Q: What is the target, and where does the binder sit?

A: It is a bacterial DUF2889 domain-containing protein. A 66-residue minibinder pairs with one of its strands and reaches onto the neighboring helices. All structures and binding outcomes here are computed by a model, not measured.

Q: The target sequence is: MISFNRSQIIGAEFIDDNTIRFNGSQTDHIYNMEINMDVRISDGEIVKIEGDMKRYTNFVCPQAVPVLQTAVGMSLRTKDWDKAIMKEIGRKGCEHFAEIVIECGRCFEQALRSRDLYLALCTDPGLDQEAFLENWQSA

The starting binder, our first reference, is: MRRVFELPGGIRVEIESSEERARVEIRERGARPYFMTEERPRLPIPFFIGGRLVFQVDKKRVFFFQ

Folding the sequences together gives this model.
Amino acid sequence: MISFNRSQIIGAEFIDDNTIRFNGSQTDHIYNMEINMDVRISDGEIVKIEGDMKRYTNFVCPQAVPVLQTAVGMSLRTKDWDKAIMKEIGRKGCEHFAEIVIECGRCFEQALRSRDLYLALCTDPGLDQEAFLENWQSA
Amino acid sequence: MRRVFELPGGIRVEIESSEERARVEIRERGARPYFMTEERPRLPIPFFIGGRLVFQVDKKRVFFFQ
């Protein structure tokens, strides 16, 4: 069977002490989409979001881009945030965009953990990394 | 250093790192770049595929995780 493979890659840049800029790219043989999303670390609030449909099937697809703005103010730290994103961004706009936003949100805690480990290693290069990661908790 | 690899669906990831900078380009094969970091990052930038940390880029190096 010919597979309709989908590839997705998320980058998480710390642009200042309290902001992650996520770049999410998703492509398959039909669609090619990008999300850039700034999240405030202290409360998980989405403070800025931009989307780009680089390849799509019809001229009405780009009408889903403005729907992304309803994500501003939503928080990745609230219960069921992913369902809220699918409801507000996916069902009312584009499910492909919603999938990327949700994956960025799933990477949020992992990105923070990676940052915290890096900073801890700067202070104590000999620390037990496995123990650090096992004991890590999101603030 | 320069590393190139491809993901399913034709995404090409091109990474350059040197004493001066690190750069990540993510593009569909033969298409425009999707994401580039041409400035020196303040902290390493982790990249996730399928929810897993796959590689991390800082100003001089790229680290790949198992």

Swaps are always in the binder, and the first step is F48→H + F55→V. F48 pairs its backbone with target I10 and rests against target C107, Q110 and A111, while F55 touches target I9. What happens?

A: Predicted affinity is far lower, and the binder has no reliable placement. Losing hydrophobic surface is a plausible cause, though the two swaps cannot be separated.

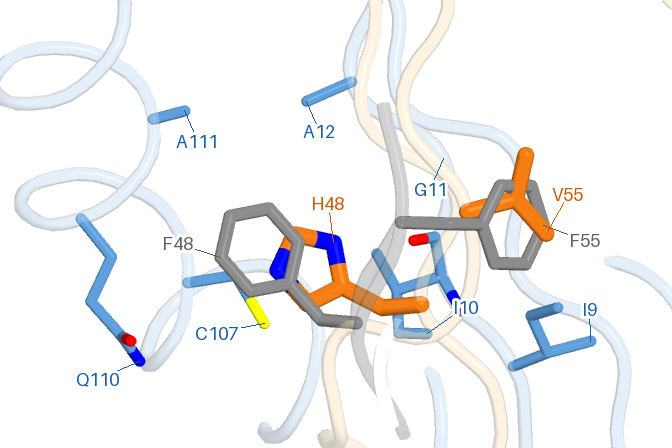
F48→H + F55→V overlaid on the reference pose near target I9, I10 and C107, with old side chains gray, new ones orange and target residues blue. Here and below, any dashes link polar atoms that lie close in one sampled model; the text follows the consensus of the predictions, so the two can differ.

Q: What about F47→Q? F47 lies over target I9 and G11.

A: The swap is computed to be unfavorable. The binder docks differently, with Q47 against target L133. Glutamine probably covers the nonpolar strand surface less well than a flat ring.

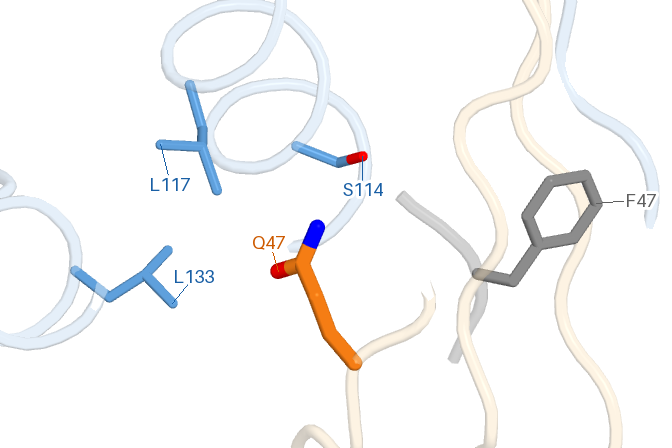
F47→Q near target S114, L117 and L133, with the old binder overlaid on the new pose.

Q: Q56 hydrogen-bonds to target S114. How does Q56→L fare?

A: Predicted affinity is much higher, making this the reference. L56 meets target Y118, whose ring likely suits a nonpolar neighbor. The pose also shifts: binder E28 trades its hydrogen bond to target N32 for one to target S7, and binder Y34 gains contacts with target I9 and N23.

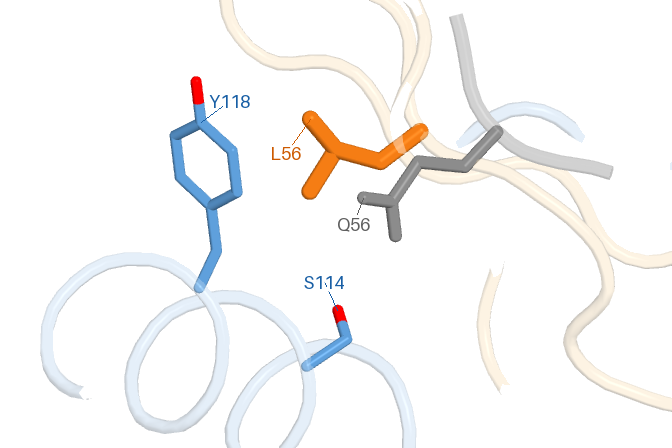
Q56→L beside target S114 and Y118.

Q: Next is F47→Y + F65→I. F47 now covers target G11, and F65 touches target S114 and L117.

A: The pair is computed to be strongly unfavorable. In a shifted pose, Y47 touches target I9 and G11, while I65 has no lasting contact. Either the added hydroxyl or the lost helix contact could be responsible.

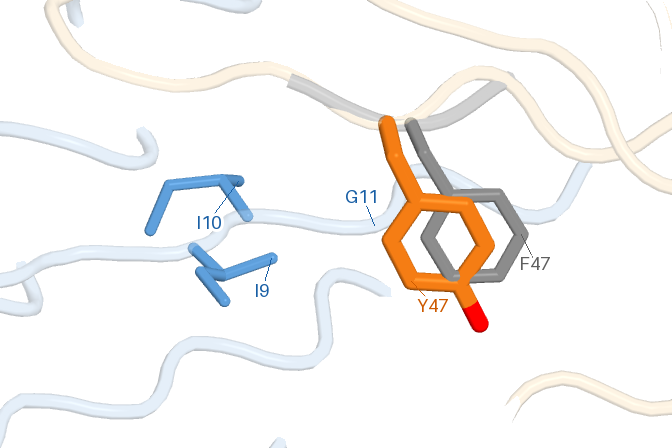
F47→Y beside target I9, I10 and G11.

Q: And P46→W + G51→N + F64→N? P46 pairs its backbone with target A12 and touches target F14. Loop residue G51 grazes target E103 and Q110, and F64 has no regular partner.

A: Predicted affinity is lower. W46 keeps the pairing and reaches target S114, R115 and Y118, N51 hydrogen-bonds to target E103 and Q110, and N64 stays unengaged. Other binder residues lose contacts with target A12 and E13, which may outweigh those gains.

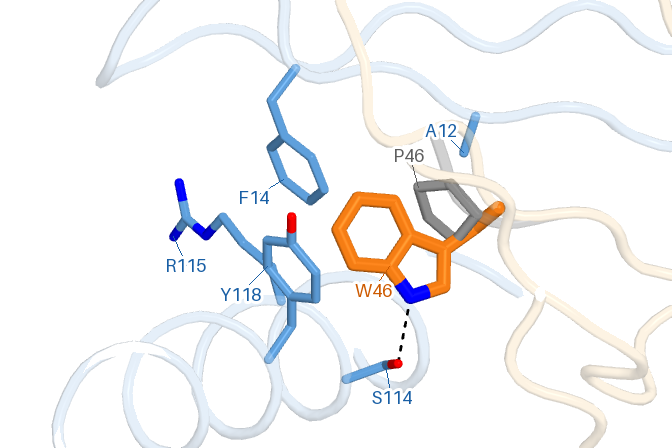
P46→W among target A12, F14, S114, R115 and Y118.

Q: What does P46→F do alone, at that spot beside target A12 and F14?

A: It is computed to be highly unfavorable, leaving no dependable pose. Compact proline seems to suit this position, although bulk is an incomplete explanation, since the tryptophan variant still docks.

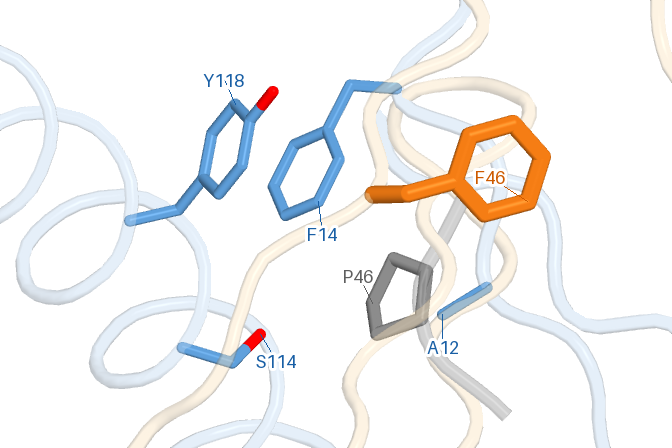
P46→F overlaid on the reference pose near target A12 and F14.

Q: Take E28→L + P41→R + F65→H. E28 bonds to target S7 from a loop, P41 brushes target E13, and F65 leans on target S114 and L117.

A: Together they give far lower predicted affinity and an uncertain placement. Leucine cannot make the side-chain hydrogen bond and histidine is more polar than phenylalanine, but no swap can be singled out.

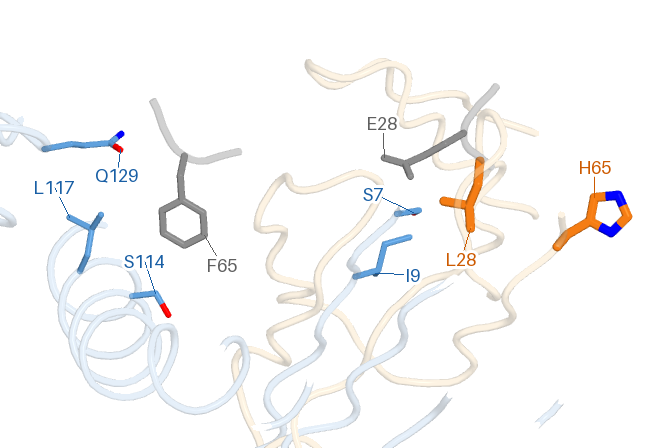
E28→L + F65→H overlaid on the reference pose near target S7, S114 and L117.

Q: And E28→Y by itself, at the same hydrogen bond to target S7?

A: This is computed to be unfavorable. Y28 touches target S7 without bonding to it. The binder shifts, bringing its L43 onto the target but costing its Y34 several contacts. The ring may be a poor substitute for a polar anchor.

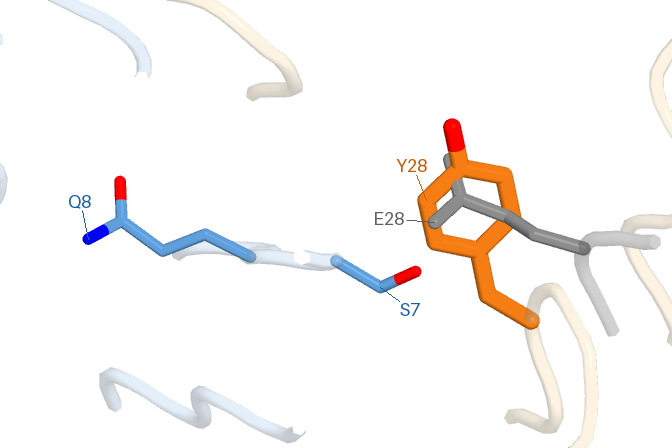
E28→Y beside target S7 and Q8.

Q: How about R29→K + E38→R + I45→T? R29 has no consistent contact, E38 sits near the like charge of target E13, and I45 spans target G11, A12 and E13.

A: Predicted affinity is much lower, with no trustworthy pose. Arginine might be expected to complement target E13, but any such benefit is apparently outweighed, perhaps by reduced packing at binder position 45.

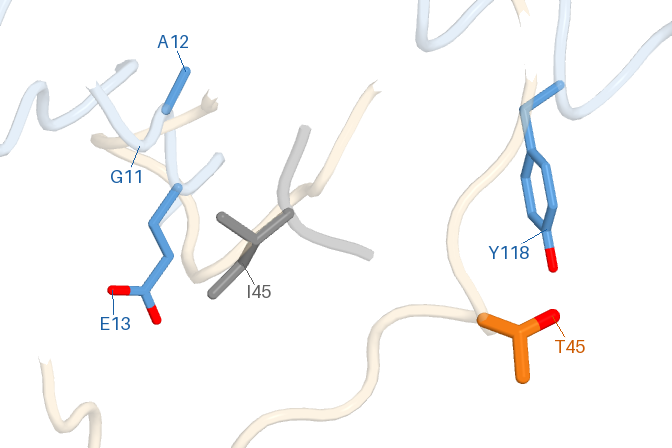
I45→T overlaid on the reference pose near target G11, A12 and E13.

Q: Then comes F47→D + F48→T + R61→M. F47 covers target G11, F48 sits among target I10, C107, Q110 and A111, and R61 touches target Y118.

A: The step is computed to be very unfavorable, and no clear docking emerges. Removing both rings from the pairing strand probably strips away central hydrophobic contacts, though the share of each swap is unknown.

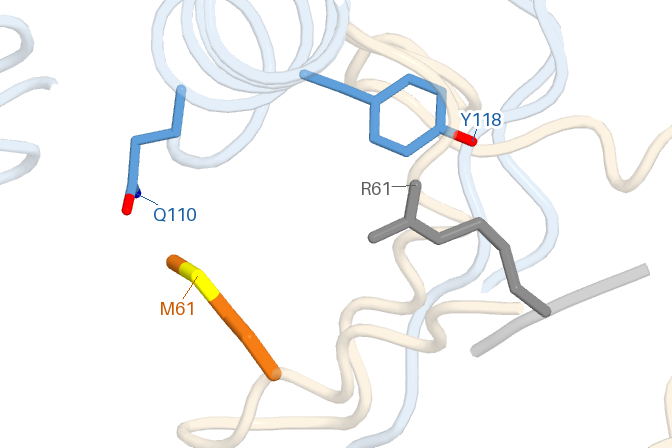
R61→M overlaid on the reference pose near target Q110 and Y118.

Q: What about R32→P + G50→N, both in loops? R32 touches target T27, and G50 pairs its backbone with target Q8.

A: Predicted affinity is higher, and both swaps join the reference. P32 keeps the contact with target T27, while N50 retains the pairing and adds a hydrogen bond to the backbone of target Q8. That bond, a loop stiffened by proline, or both may help.

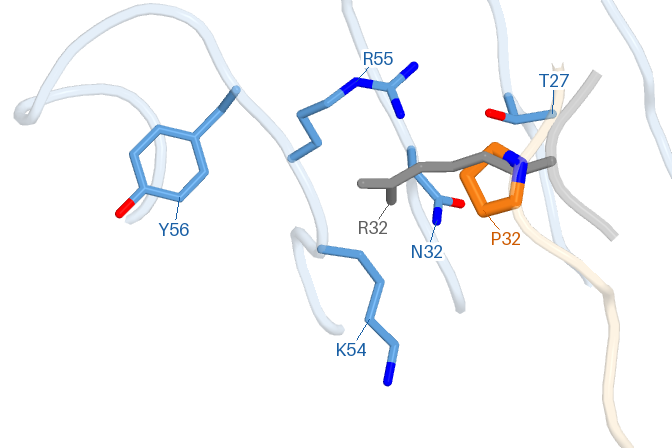
R32→P near target T27, N32 and R55.

Q: F47 still lies over target G11. What follows from F47→R?

A: Much lower predicted affinity, without a settled pose. Burying a charge here is probably costly. Glutamine, tyrosine, aspartate and arginine are all more polar than phenylalanine, and each appears in a poorer variant, though tyrosine and aspartate come with other swaps.

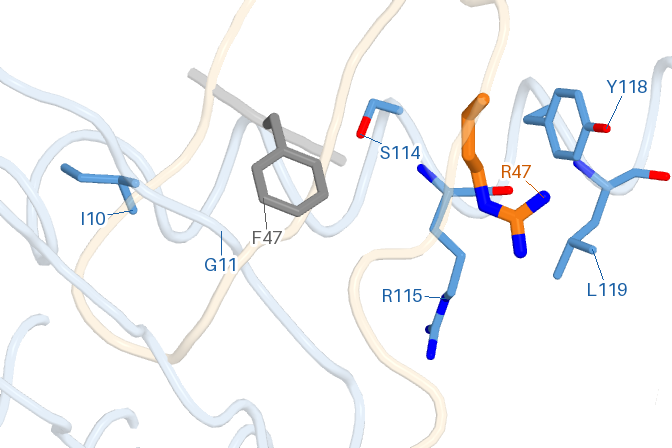
F47→R overlaid on the reference pose, with target I10, G11 and Y118.

Q: And E28→A, where the glutamate bonds to target S7?

A: It is computed to be unfavorable. A28 makes no stable contact. Together with the leucine and tyrosine variants, this suggests that the hydrogen bond is useful.

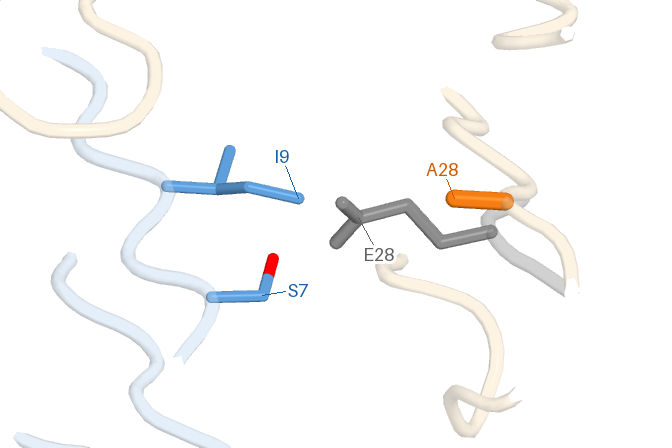
E28→A near target S7 and I9.

Q: Consider the loop swaps P32→S + P44→N + G51→E. P32 touches target T27, P44 rests on target Y118 and L119, and G51 skims target E103.

A: Predicted affinity is far lower, and the placement is unresolved. Losing the prolines may loosen the loops, and E51 could repel target E103, but these effects cannot be told apart.

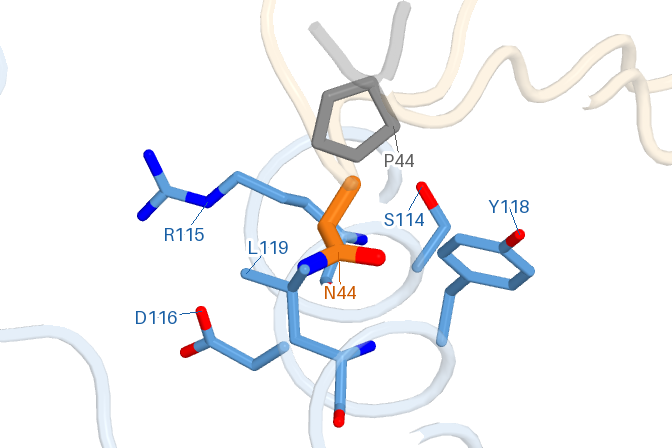
P44→N overlaid on the reference pose near target R115, Y118 and L119.

Q: I49, in the pairing strand, has only light contact with target Q8 and I9. What does I49→Q do?

A: The swap is computed to be strongly unfavorable, with no reliable pose. Those faint contacts do not explain it. Isoleucine may instead support the strand's shape or the binder's own core.

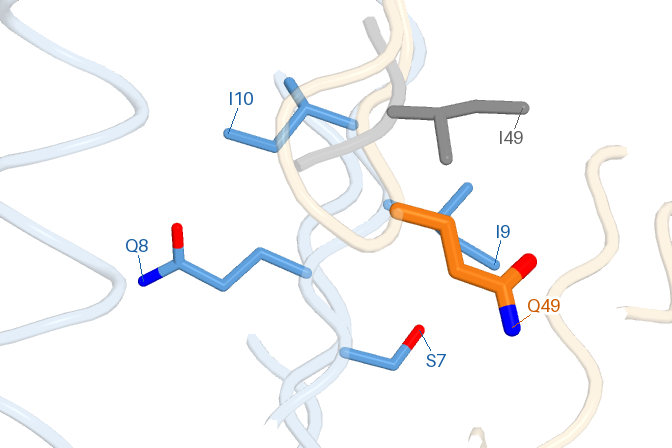
I49→Q overlaid on the reference pose near target Q8 and I9.

Q: How does E38→S + L43→Y + I45→W fare? E38 lies against target E13, L43 has no steady partner, and I45 covers target G11, A12 and E13.

A: The trio is computed to be favorable and becomes the reference. W45 both touches and hydrogen-bonds to target E13, S38 only grazes it, and Y43 remains unengaged. Binder Y34 also gains bonds to the backbones of target G11 and N23. Removing a like charge while adding a donor plausibly suits target E13, though neither effect is isolated.

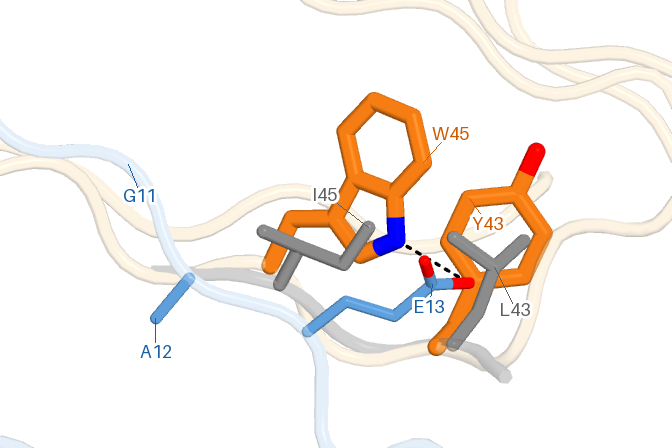
L43→Y + I45→W with target G11, A12 and E13.

Q: What about F48→W? F48 remains between target I10, C107, Q110 and A111.

A: Predicted affinity is far lower, and the model cannot place the binder with confidence. Tryptophan is probably too large. The histidine and threonine variants, despite their accompanying swaps, also fit a space suited to phenylalanine's size and nonpolar character.

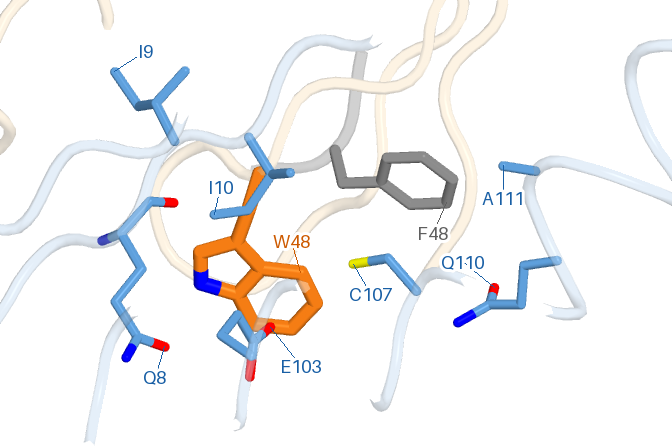
F48→W overlaid on the reference pose among target I10, C107, Q110 and A111.

Q: And Y34→N + P41→N? Y34 lies on target I9, N23 and S25 and bonds to the backbones of target G11 and N23. P41 just reaches target E13.

A: This step is computed to be very unfavorable, leaving the docking uncertain. Asparagine is likely too short to replace tyrosine's network, though losing the proline may contribute.

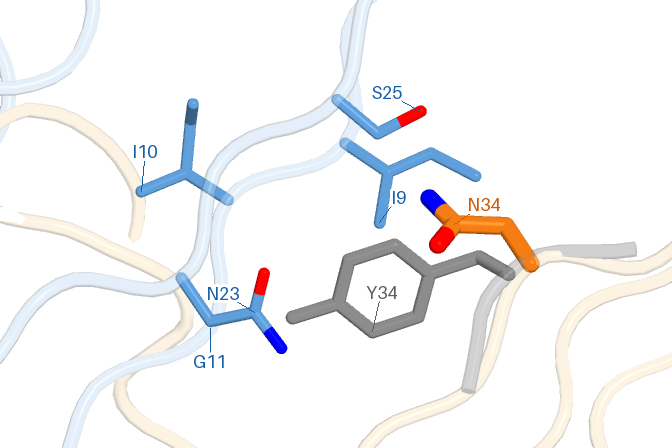
Y34→N overlaid on the reference pose near target I9, G11, N23 and S25.

Q: Which design comes out best overall?

A: The one carrying R32→P + E38→S + L43→Y + I45→W + G50→N + Q56→L. Its predicted affinity is far higher than the start's, and its interface is modelled with confidence.

Its sequence is: MRRVFELPGGIRVEIESSEERARVEIRERGAPPYFMTSERPRYPWPFFINGRLVFLVDKKRVFFFQ

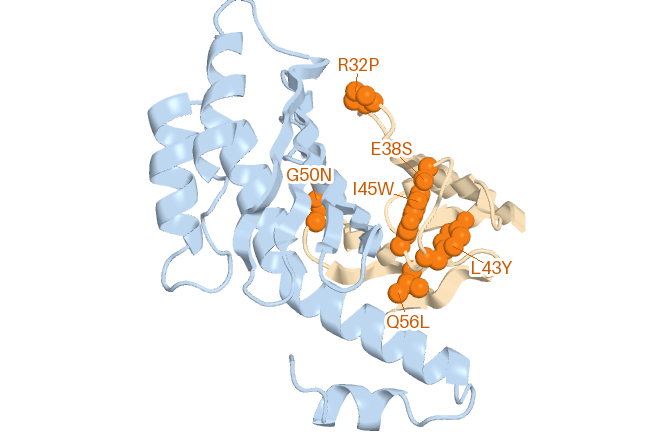
The final complex, with the target pale blue, the binder pale orange and side chains that differ from the start as orange spheres.

Q: So what does this target want from a binder?

A: The predictions favor backbone pairing of binder P46, F48 and N50 with target A12, I10 and Q8. Along that binder strand they prefer proline at 46, phenylalanine at 47 over target G11, phenylalanine at 48 against the target helix, and isoleucine at 49. Nonpolar leucine at binder position 56 suits target Y118.

Around this center, they favor binder E28 as a hydrogen-bond partner for target S7, and binder Y34 lying across the target sheet. Binder W45 and a neutral S38 appear to suit target E13, although the evidence for positions 34, 38, 45 and 50 comes from combined swaps.

They disfavor polar or charged replacements at binder positions 47 to 49, larger rings at 46 or 48, and loss of the polar anchor at 28.